Fitting an antibody to a bacterial PF11253 family protein

How does a binder grip a surface where charged lysines lie beside greasy rings and chains? It has to cover the nonpolar parts without burying charges that lack a partner. Our target is a bacterial PF11253 family protein, and our binder is an antibody Fv.

The target: MTTGYSGKPLVEKLGIKENMILHLINLPSKDFIKDWGTFPKQVQILDKPKSGLDMIHFFTVSSKEYRQKLPKLMSWIKPAGMIWISWPKKTSKIPSDMNENLIRDFALELGLVDIKVCAVDEVWSGLKLVIRKENR

The starting binder: VH: EVQLLQSGAELVRPGALVKLSCKASGFSLRIHSLHWVKQRPEQGLEWFGWIDFKYGDTIYDPKFQGKASITADTSSNTAYLQLSSLTSEDTAVYYCAGEDLFDDGMQYWGQGTSVTVSS VL: DVLMTQTPLSLPVSLGDQASISCRSSQSLLLLGSNNPLEWYLQKPGQSPKLLIYKAYNRASGVPDRFSGSGSGTDFTLKISRVEAEDLGVYYCFQSFHDPDTFGGGTKLEIK

Modelled complex:
């Protein structure tokens, strides 16, 4: 059960559009995205990253991993691209030192800004990061 | 071809300070971040720090905070390791190891810099 | 610190033998589905370490297919199906999930 079931599909809430090139990091399971809804036409989900990505969705429980990887993820996205960071909700009981404030504070240091919070499912929260306009 | 070239061997006295360098060459920007790894004589590998080239953000093993200071100069693709208050326990080979922009793991390794602390 | 325990400490082999090296983590590396940020490195005598395996299973570029990694959570194994002379040296496992990053103590692969 997800928060997207009673409203817009998660694919729409995440801002996934036609022809986007996506990369997903640390998906909790192989079938995790099956309940996200119908993907728009010609969306590509790459197994290996490259430059020019429209969206990255990065799942992590570790602030160390988050801090170490975020800078390179910024170099992979297009200037108008987005990075969704997902971490476990406290109610999930999954051990993690991630929280929204930590994610936001580090992203701001790097020249990103958070623009949307979204529940990905009953376990995972999501925070949408984009490159600040003045840094594009 | 991506290479990491480290500065030459150092022979220093206890209490001194030394600054080591690690320069990335080849295809620029393929190495996005560096790890620093210590190996004492006849012993194993010990990770102690990491730095992002572009933003200079660092992460240290707490046991090395105050001992090691890691910096980077993006204009020269060079990272620096400063070791302070040297003791005989700092005698080691120090490696820098780079993460590739698109691949996981420490893909690129410098040749190591030998630091000998002797009285 | 997460302790990475390797066994054996020394592994004498004949050329052509299969070799198996164990690495055990004091804390699980399996908190995100099948993600295991566990790597294997080889350091030949007088040389810098070289990446062999990342994410427990994946061979790095240029690594022969006689090398394979397995395991999950706390128990990991590196196997060499047919040992060649160029495989001799010290093997280290490495975890990058828990703070700080830690290496195992090493396993020396050597000729009987």
């Amino acid at each position: 059960m997800t928060t997207g079931y009673s409203g817009k599909p998660l694919v729409e809430k995440l801002g996934i559009k036609e022809n986007m090139i996506l990369h997903l990091i640390n998906l909790p399971s192989k079938d995790f995205i099956k309940d996200w809804g119908t993907f728009p036409k010609q969306v590509q989900i790459l197994d290996k990253p490259k430059s020019g990505l429209d969206m990255i969705h990065f799942f992590t429980v570790s602030s160390k991993e988050y801090r170490q990887k975020l800078p390179k993820l910024m170099s992979w996205i297009k200037p108008a691209g987005m990075i969704w960071i997902s971490w476990p909700k406290k109610t999930s009981k999954i051990p993690s030192d991630m929280n929204e404030n930590l994610i936001r504070d580090f992203a701001l240091e790097l020249g990103l800004v958070d623009i949307k919070v979204c529940a990905v499912d009953e376990v995972w929260s999501g925070l949408k990061l984009v490159i600040r306009k003045e840094n594009r | 071809e991506v290479q990491l070239l480290q500065s030459g061997a150092e022979l220093v006295r206890p209490g001194a300070l030394v600054k080591l360098s690690c320069k990335a060459s080849g295809f620029s920007l393929r190495i996005h971040s560096l790890h620093w790894v210590k190996q004492r004589p006849e012993q194993g590998l010990e990770w102690f720090g990491w730095i992002d080239f572009k933003y200079g953000d660092t992460i240290y093993d707490p046991k090395f905070q105050g001992k090691a200071s890691i910096t980077a100069d993006t204009s020269s693709n060079t990272a620096y390791l400063q070791l302070s208050s040297l003791t005989s326990e700092d005698t080691a080979v120090y490696y820098c190891a780079g993460e590739d922009l698109f691949d996981d793991g420490m893909q690129y390794w410098g040749q190591g810099t030998s630091v000998t602390v002797s009285s | 610190d997460v302790l990475m325990t390797q066994t054996p400490l020394s592994l004498p082999v004949s050329l052509g033998d299969q070799a198996s090296i164990s690495c055990r983590s004091s804390q699980s590396l399996l908190l995100l589905g099948s993600n295991n940020p566990l790597e294997w490195y080889l350091q030949k005598p007088g040389q810098s370490p070289k990446l062999l395996i990342y994410k427990a299973y994946n061979r790095a570029s240029g690594v022969p297919d006689r090398f394979s990694g397995s395991g999950s959570g706390t128990d990991f194994t590196l196997k060499i199906s047919r040992v060649e002379a160029e495989d001799l040296g010290v093997y280290y496992c490495f975890q990058s999930f828990h703070d700080p990053d830690t290496f195992g103590g090493g396993t020396k692969l050597e000729i009987k």

Every structure and binding verdict here comes from computation, not experiment. H: and L: mark the binder's heavy and light chains, target residues have no prefix, and numbering is sequential along each chain. Each design is built on, and compared with, the best so far, called the template.

Q: H:L101 rests against K72 and W76, with a backbone hydrogen bond to W76. L:Y54 has no steady contact, and L:D99 lies against K64. How does binding shift, if at all, with H:L101H, L:Y54F and L:D99I?

A: Predicted binding shifts far downward. No reliable pose emerges, so we cannot assign blame.

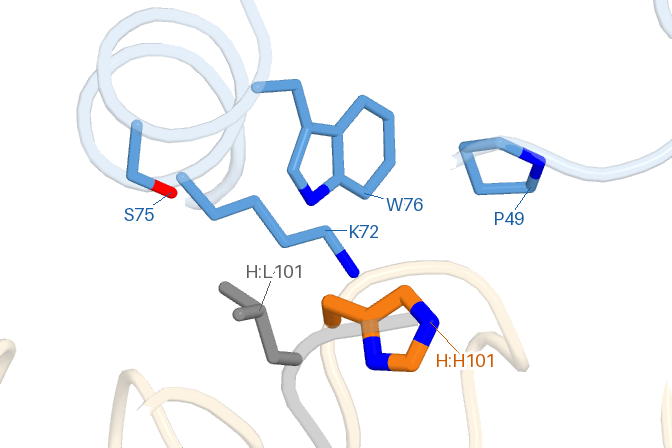
H:L101H, laid onto the template's pose near P49, K72, S75 and W76, with the old side chain gray, the new one orange and target residues blue. Only one of the repeated predictions is pictured each time, with dashes for its possible hydrogen bonds; the text counts only contacts that most of the models share.

Q: L:G33 grazes P28, and L:N35 hydrogen-bonds to N26. Does a design with L:G33D and L:N35D bind less well than the template?

A: Yes, less well, by prediction. The aspartates only brush K30 and N26 respectively, and H:L101 loses its packing against W76. The lost hydrogen bond may contribute.

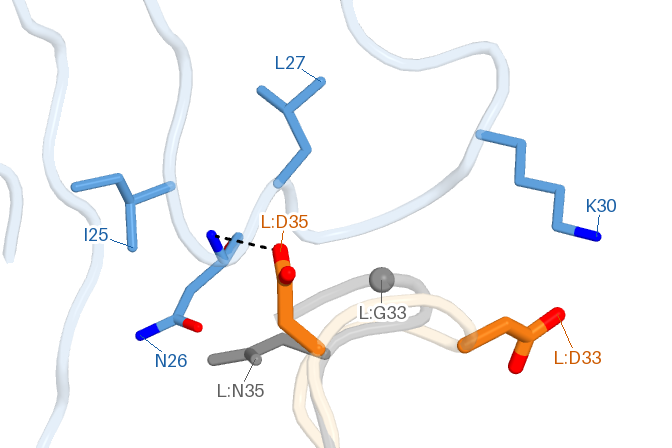
L:G33D and L:N35D near N26 and K30, with the old binder laid onto the new pose.

Q: H:W50 meets Q68, H:Y55 covers P71, M74 and L110, and L:L32 nestles among N26, T60, V61 and W124. After H:W50F, H:Y55F and L:L32H, does the binder attach better?

A: No, it is expected to attach about as before, so the template stays. Both phenylalanines preserve the old contacts, perhaps because a plain ring suffices, while the histidine meets I94 and W124.

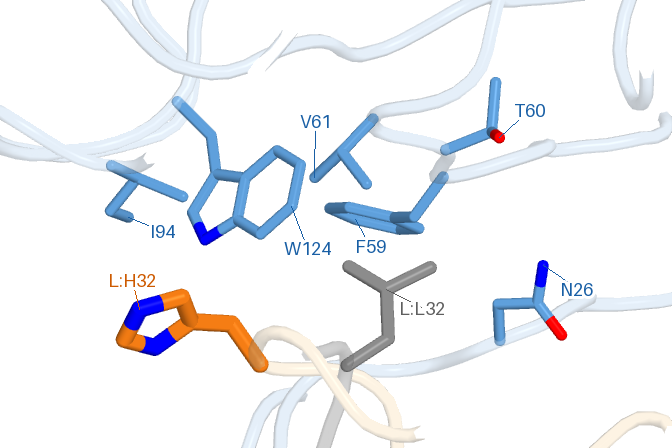
L:L32H among N26, V61, I94 and W124.

Q: H:F102, in the third heavy loop, lies against P49, K50 and W76. Can you tell me how binding shifts with H:F102W?

A: It shifts downward in the model. Tryptophan keeps those neighbors and adds S51, and new contacts appear elsewhere, including a salt bridge from H:D104 to K69. The contacts do not explain the loss.

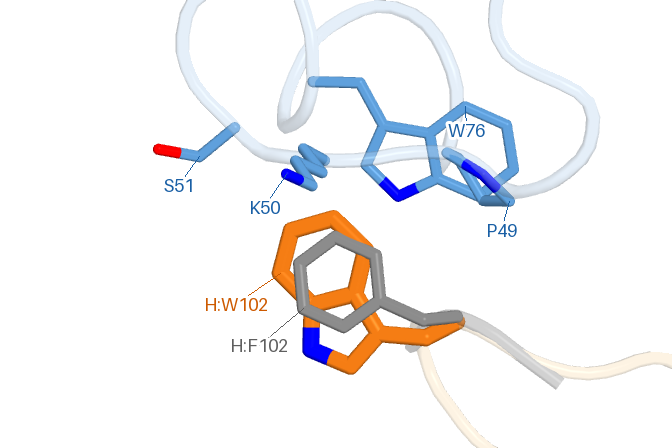
H:F102W beside P49, K50, S51 and W76.

Q: L:H98, in the third light loop, only skims K64. Does the L:H98Y design bind less well?

A: No, it is predicted to bind about as well, and is not kept. Tyrosine also just skims K64, so probably neither ring contributes much.

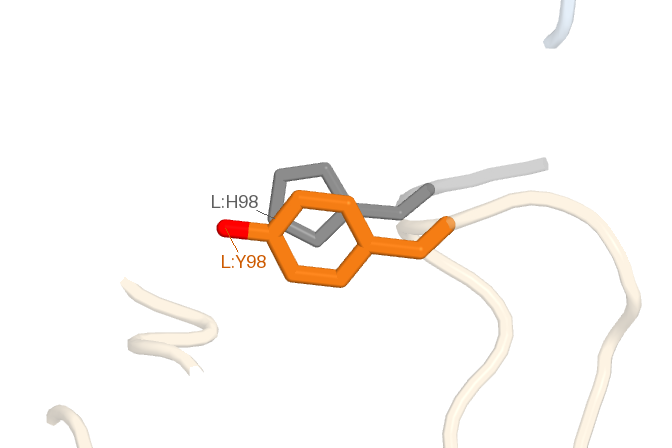
L:H98Y, with no target residue close enough to draw.

Q: Return to L:L32, in the first light loop against N26, T60, V61 and W124. After L:L32R, does the binder attach better?

A: No, it attaches less well in the prediction, with no trustworthy pose. A long, charged side chain may be unwelcome beside V61 and W124.

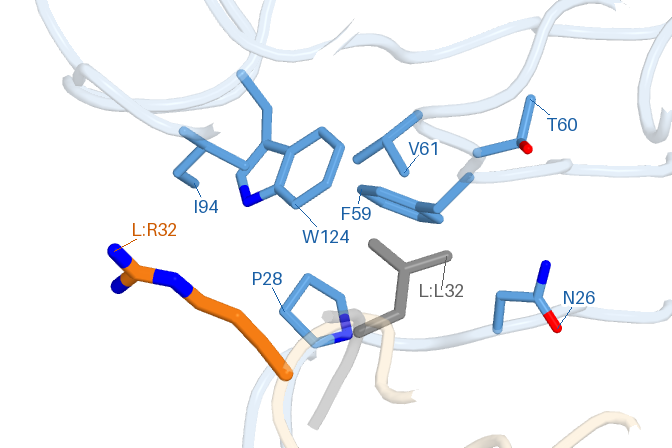
L:L32R near N26, T60, V61 and W124.

Q: H:Y55 still covers P71, M74 and L110, L:L32 meets N26, T60, V61 and W124, and L:H98 skims K64. How does binding shift with H:Y55F, L:L32V and L:H98Y?

A: Computed binding shifts upward, and all three replacements enter the template. Phenylalanine keeps its patch, tyrosine skims K64, and valine touches N26 and W124. The smaller valine may fit more easily, but no design isolates it.

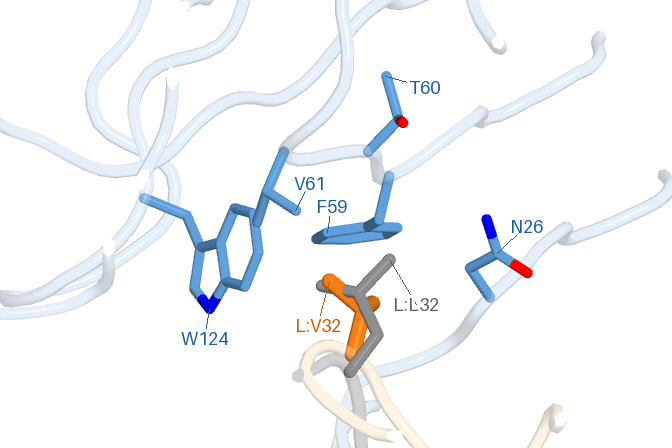
L:L32V near N26, T60, V61 and W124.

Q: H:F55 covers P71, M74 and L110, H:I59 meets Q68, and H:L101 now only grazes K72, S75 and W76. Does a design with H:F55I, H:I59L and H:L101F bind less well?

A: Yes, far less well, the model predicts. H:F101 settles against S75 and W76 and H:L59 keeps Q68, but H:I55 retains only L110, and its loop neighbors lose their packing against P71 and F106. Those losses may outweigh any gain.

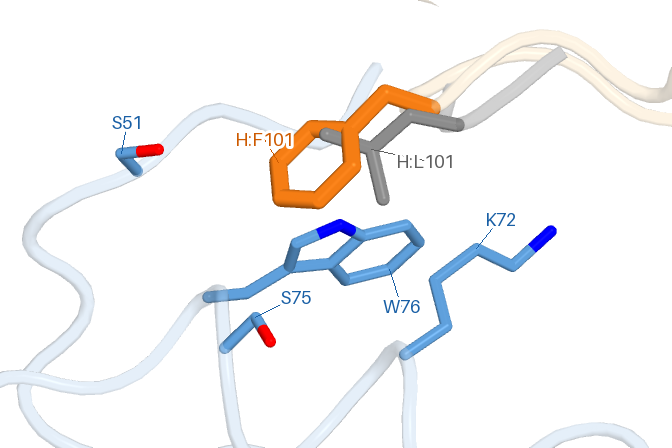
H:L101F beside S51, K72, S75 and W76.

Q: H:F102 touches P49, K50 and W76, L:V32 touches N26 and W124, and L:D99 touches K64. After H:F102W, L:V32Q and L:D99P, does the binder attach better?

A: No, predicted attachment is far poorer, and the pose is uncertain. The tryptophan was unfavorable alone, but we cannot separate what glutamine and proline add.

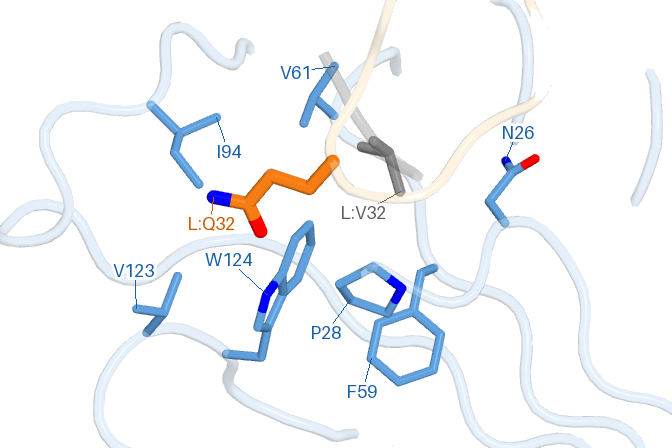
L:V32Q, laid onto the template's pose near N26, V61 and W124.

Q: H:D57, in the second heavy loop, forms a salt bridge with R67 and leans on F106. How does binding shift, if at all, with H:D57I?

A: Predicted binding shifts far upward, and this becomes the template. The salt bridge goes, and isoleucine presses against F106 and L110. Covering these nonpolar residues probably repays more than an ion pair whose charges must shed water.

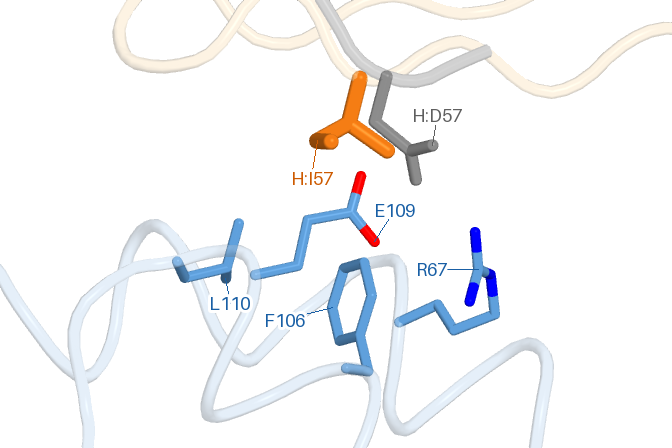
H:D57I beside R67, F106, E109 and L110.

Q: The ring of H:F102 still lies against P49, K50 and W76. Does the H:F102R design bind less well?

A: Yes, modelled binding is weaker, despite contacts gained elsewhere. Arginine keeps only K50. It likely loses useful packing against proline and tryptophan while bringing positive charge near a lysine.

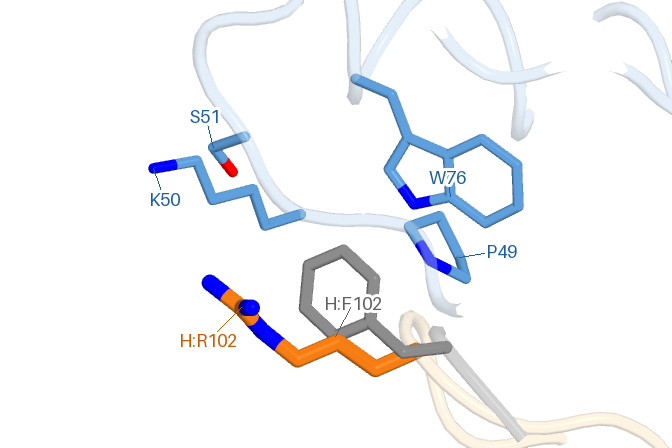
H:F102R beside P49, K50, S51 and W76.

Q: H:F55 spans P71, M74 and L110, and H:I59 rests on Q68. Would you say the binder attaches better after H:F55M and H:I59P?

A: No, it is expected to attach less well. Methionine reaches only L110, proline makes no steady contact, and H:I57 loses L110. Either replacement could be loosening this loop's grip.

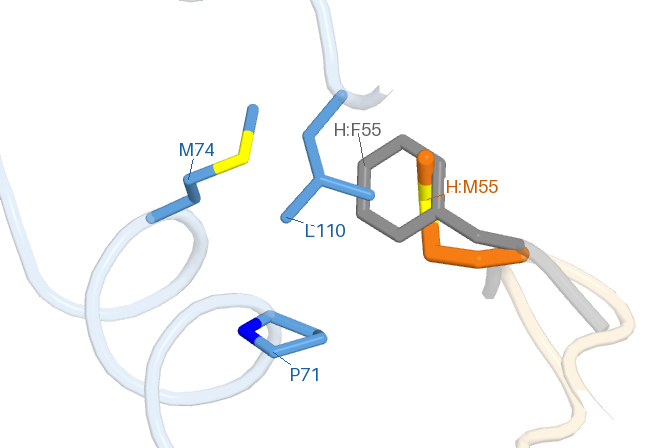
H:F55M near P71, M74 and L110.

Q: H:F55 has those same partners, while H:L101 lies against W76 and makes a backbone hydrogen bond to it. How does binding shift with H:F55H and H:L101N?

A: It shifts far downward in the computation. Histidine holds only L110, and asparagine merely brushes P49, K72 and W76. The more polar side chains seem to weaken two separate patches.

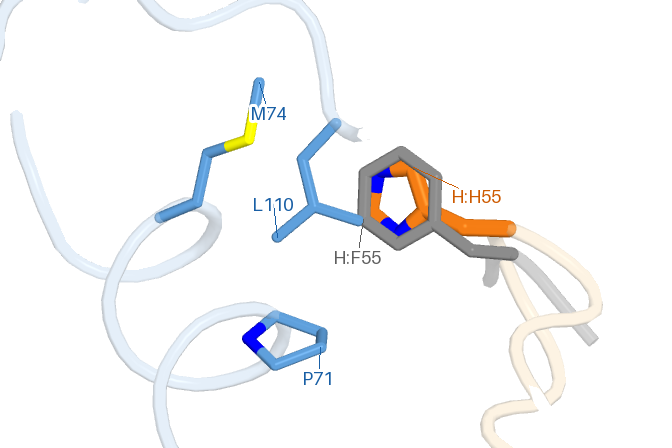
H:F55H near P71, M74 and L110.

Q: Now take H:F55H alone, again replacing the ring that covers P71, M74 and L110. Does this design bind less well than the template?

A: Yes, less well, by prediction. Like isoleucine and methionine, histidine keeps only L110, suggesting that a six-membered aromatic ring spans this patch best. The drop is smaller than with the pair, so H:L101N probably did harm too.

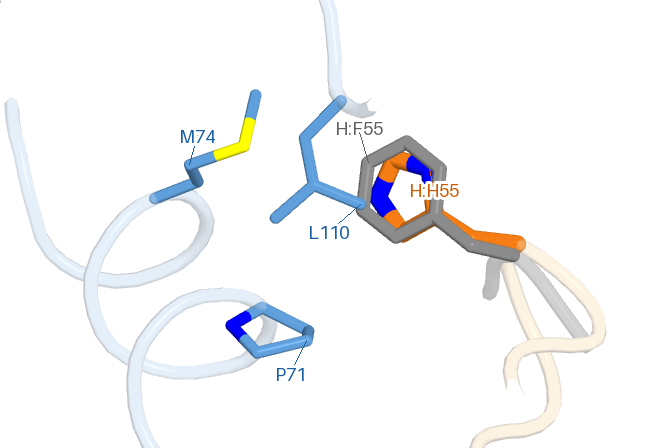
H:F55H beside P71, M74 and L110.

Q: H:D52 rests on P71, and L:Y98 skims K64. After H:D52E and L:Y98E, does the binder attach better?

A: Yes, it is predicted to attach better, and both are kept. Each glutamate has its predecessor's contact. Elsewhere H:K54 gains P71 and M74 and H:D104 pairs with K69, although H:I57 loses L110. A loop adjustment or extra negative charge near the target's lysines may help, but neither replacement is tested alone.

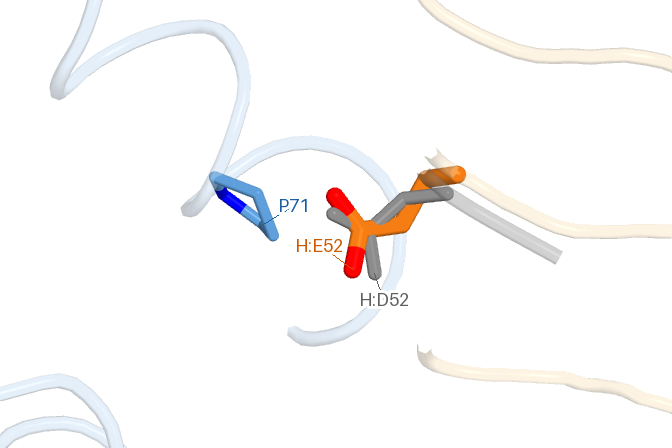
H:D52E beside P71.

This last design is the best overall, predicted to bind far better than the start, with a confidently modelled interface. It carries H:D52E, H:Y55F, H:D57I, L:L32V and L:H98E.

Its sequence: VH: EVQLLQSGAELVRPGALVKLSCKASGFSLRIHSLHWVKQRPEQGLEWFGWIEFKFGITIYDPKFQGKASITADTSSNTAYLQLSSLTSEDTAVYYCAGEDLFDDGMQYWGQGTSVTVSS VL: DVLMTQTPLSLPVSLGDQASISCRSSQSLLLVGSNNPLEWYLQKPGQSPKLLIYKAYNRASGVPDRFSGSGSGTDFTLKISRVEAEDLGVYYCFQSFEDPDTFGGGTKLEIK

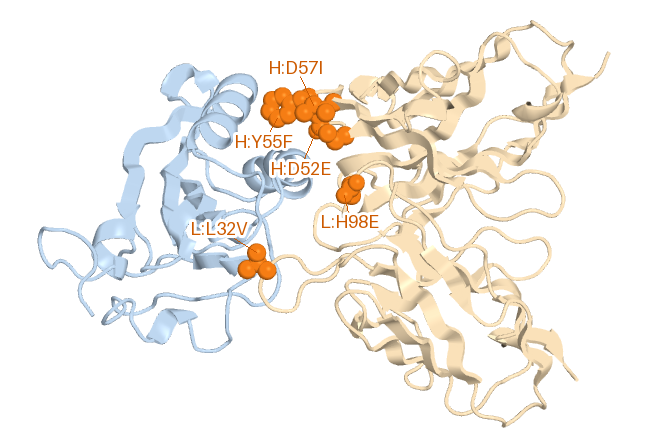
The final complex, with the target pale blue, the binder pale orange and side chains that differ from the start as orange spheres.

So what does this target want? The predictions favor nonpolar cover from the second heavy loop: isoleucine at H:57 against F106, the clearest single gain, and phenylalanine or tyrosine at H:55 across P71, M74 and L110. Around W76 they favor leucine at H:101 and phenylalanine at H:102, and beside W124 a compact side chain such as valine at L:32. Polar contacts complete the modelled interface, with L:N35 hydrogen-bonding to N26 and E65, L:D99 and L:D101 pairing with K64, and H:D104 pairing with K69.

The predictions argue against arginine at L:32, arginine or tryptophan at H:102, histidine at H:55 and, less directly, polar side chains at H:101. They also caution against judging by contacts alone, since a design can touch more and fare worse, or give up a salt bridge and fare much better.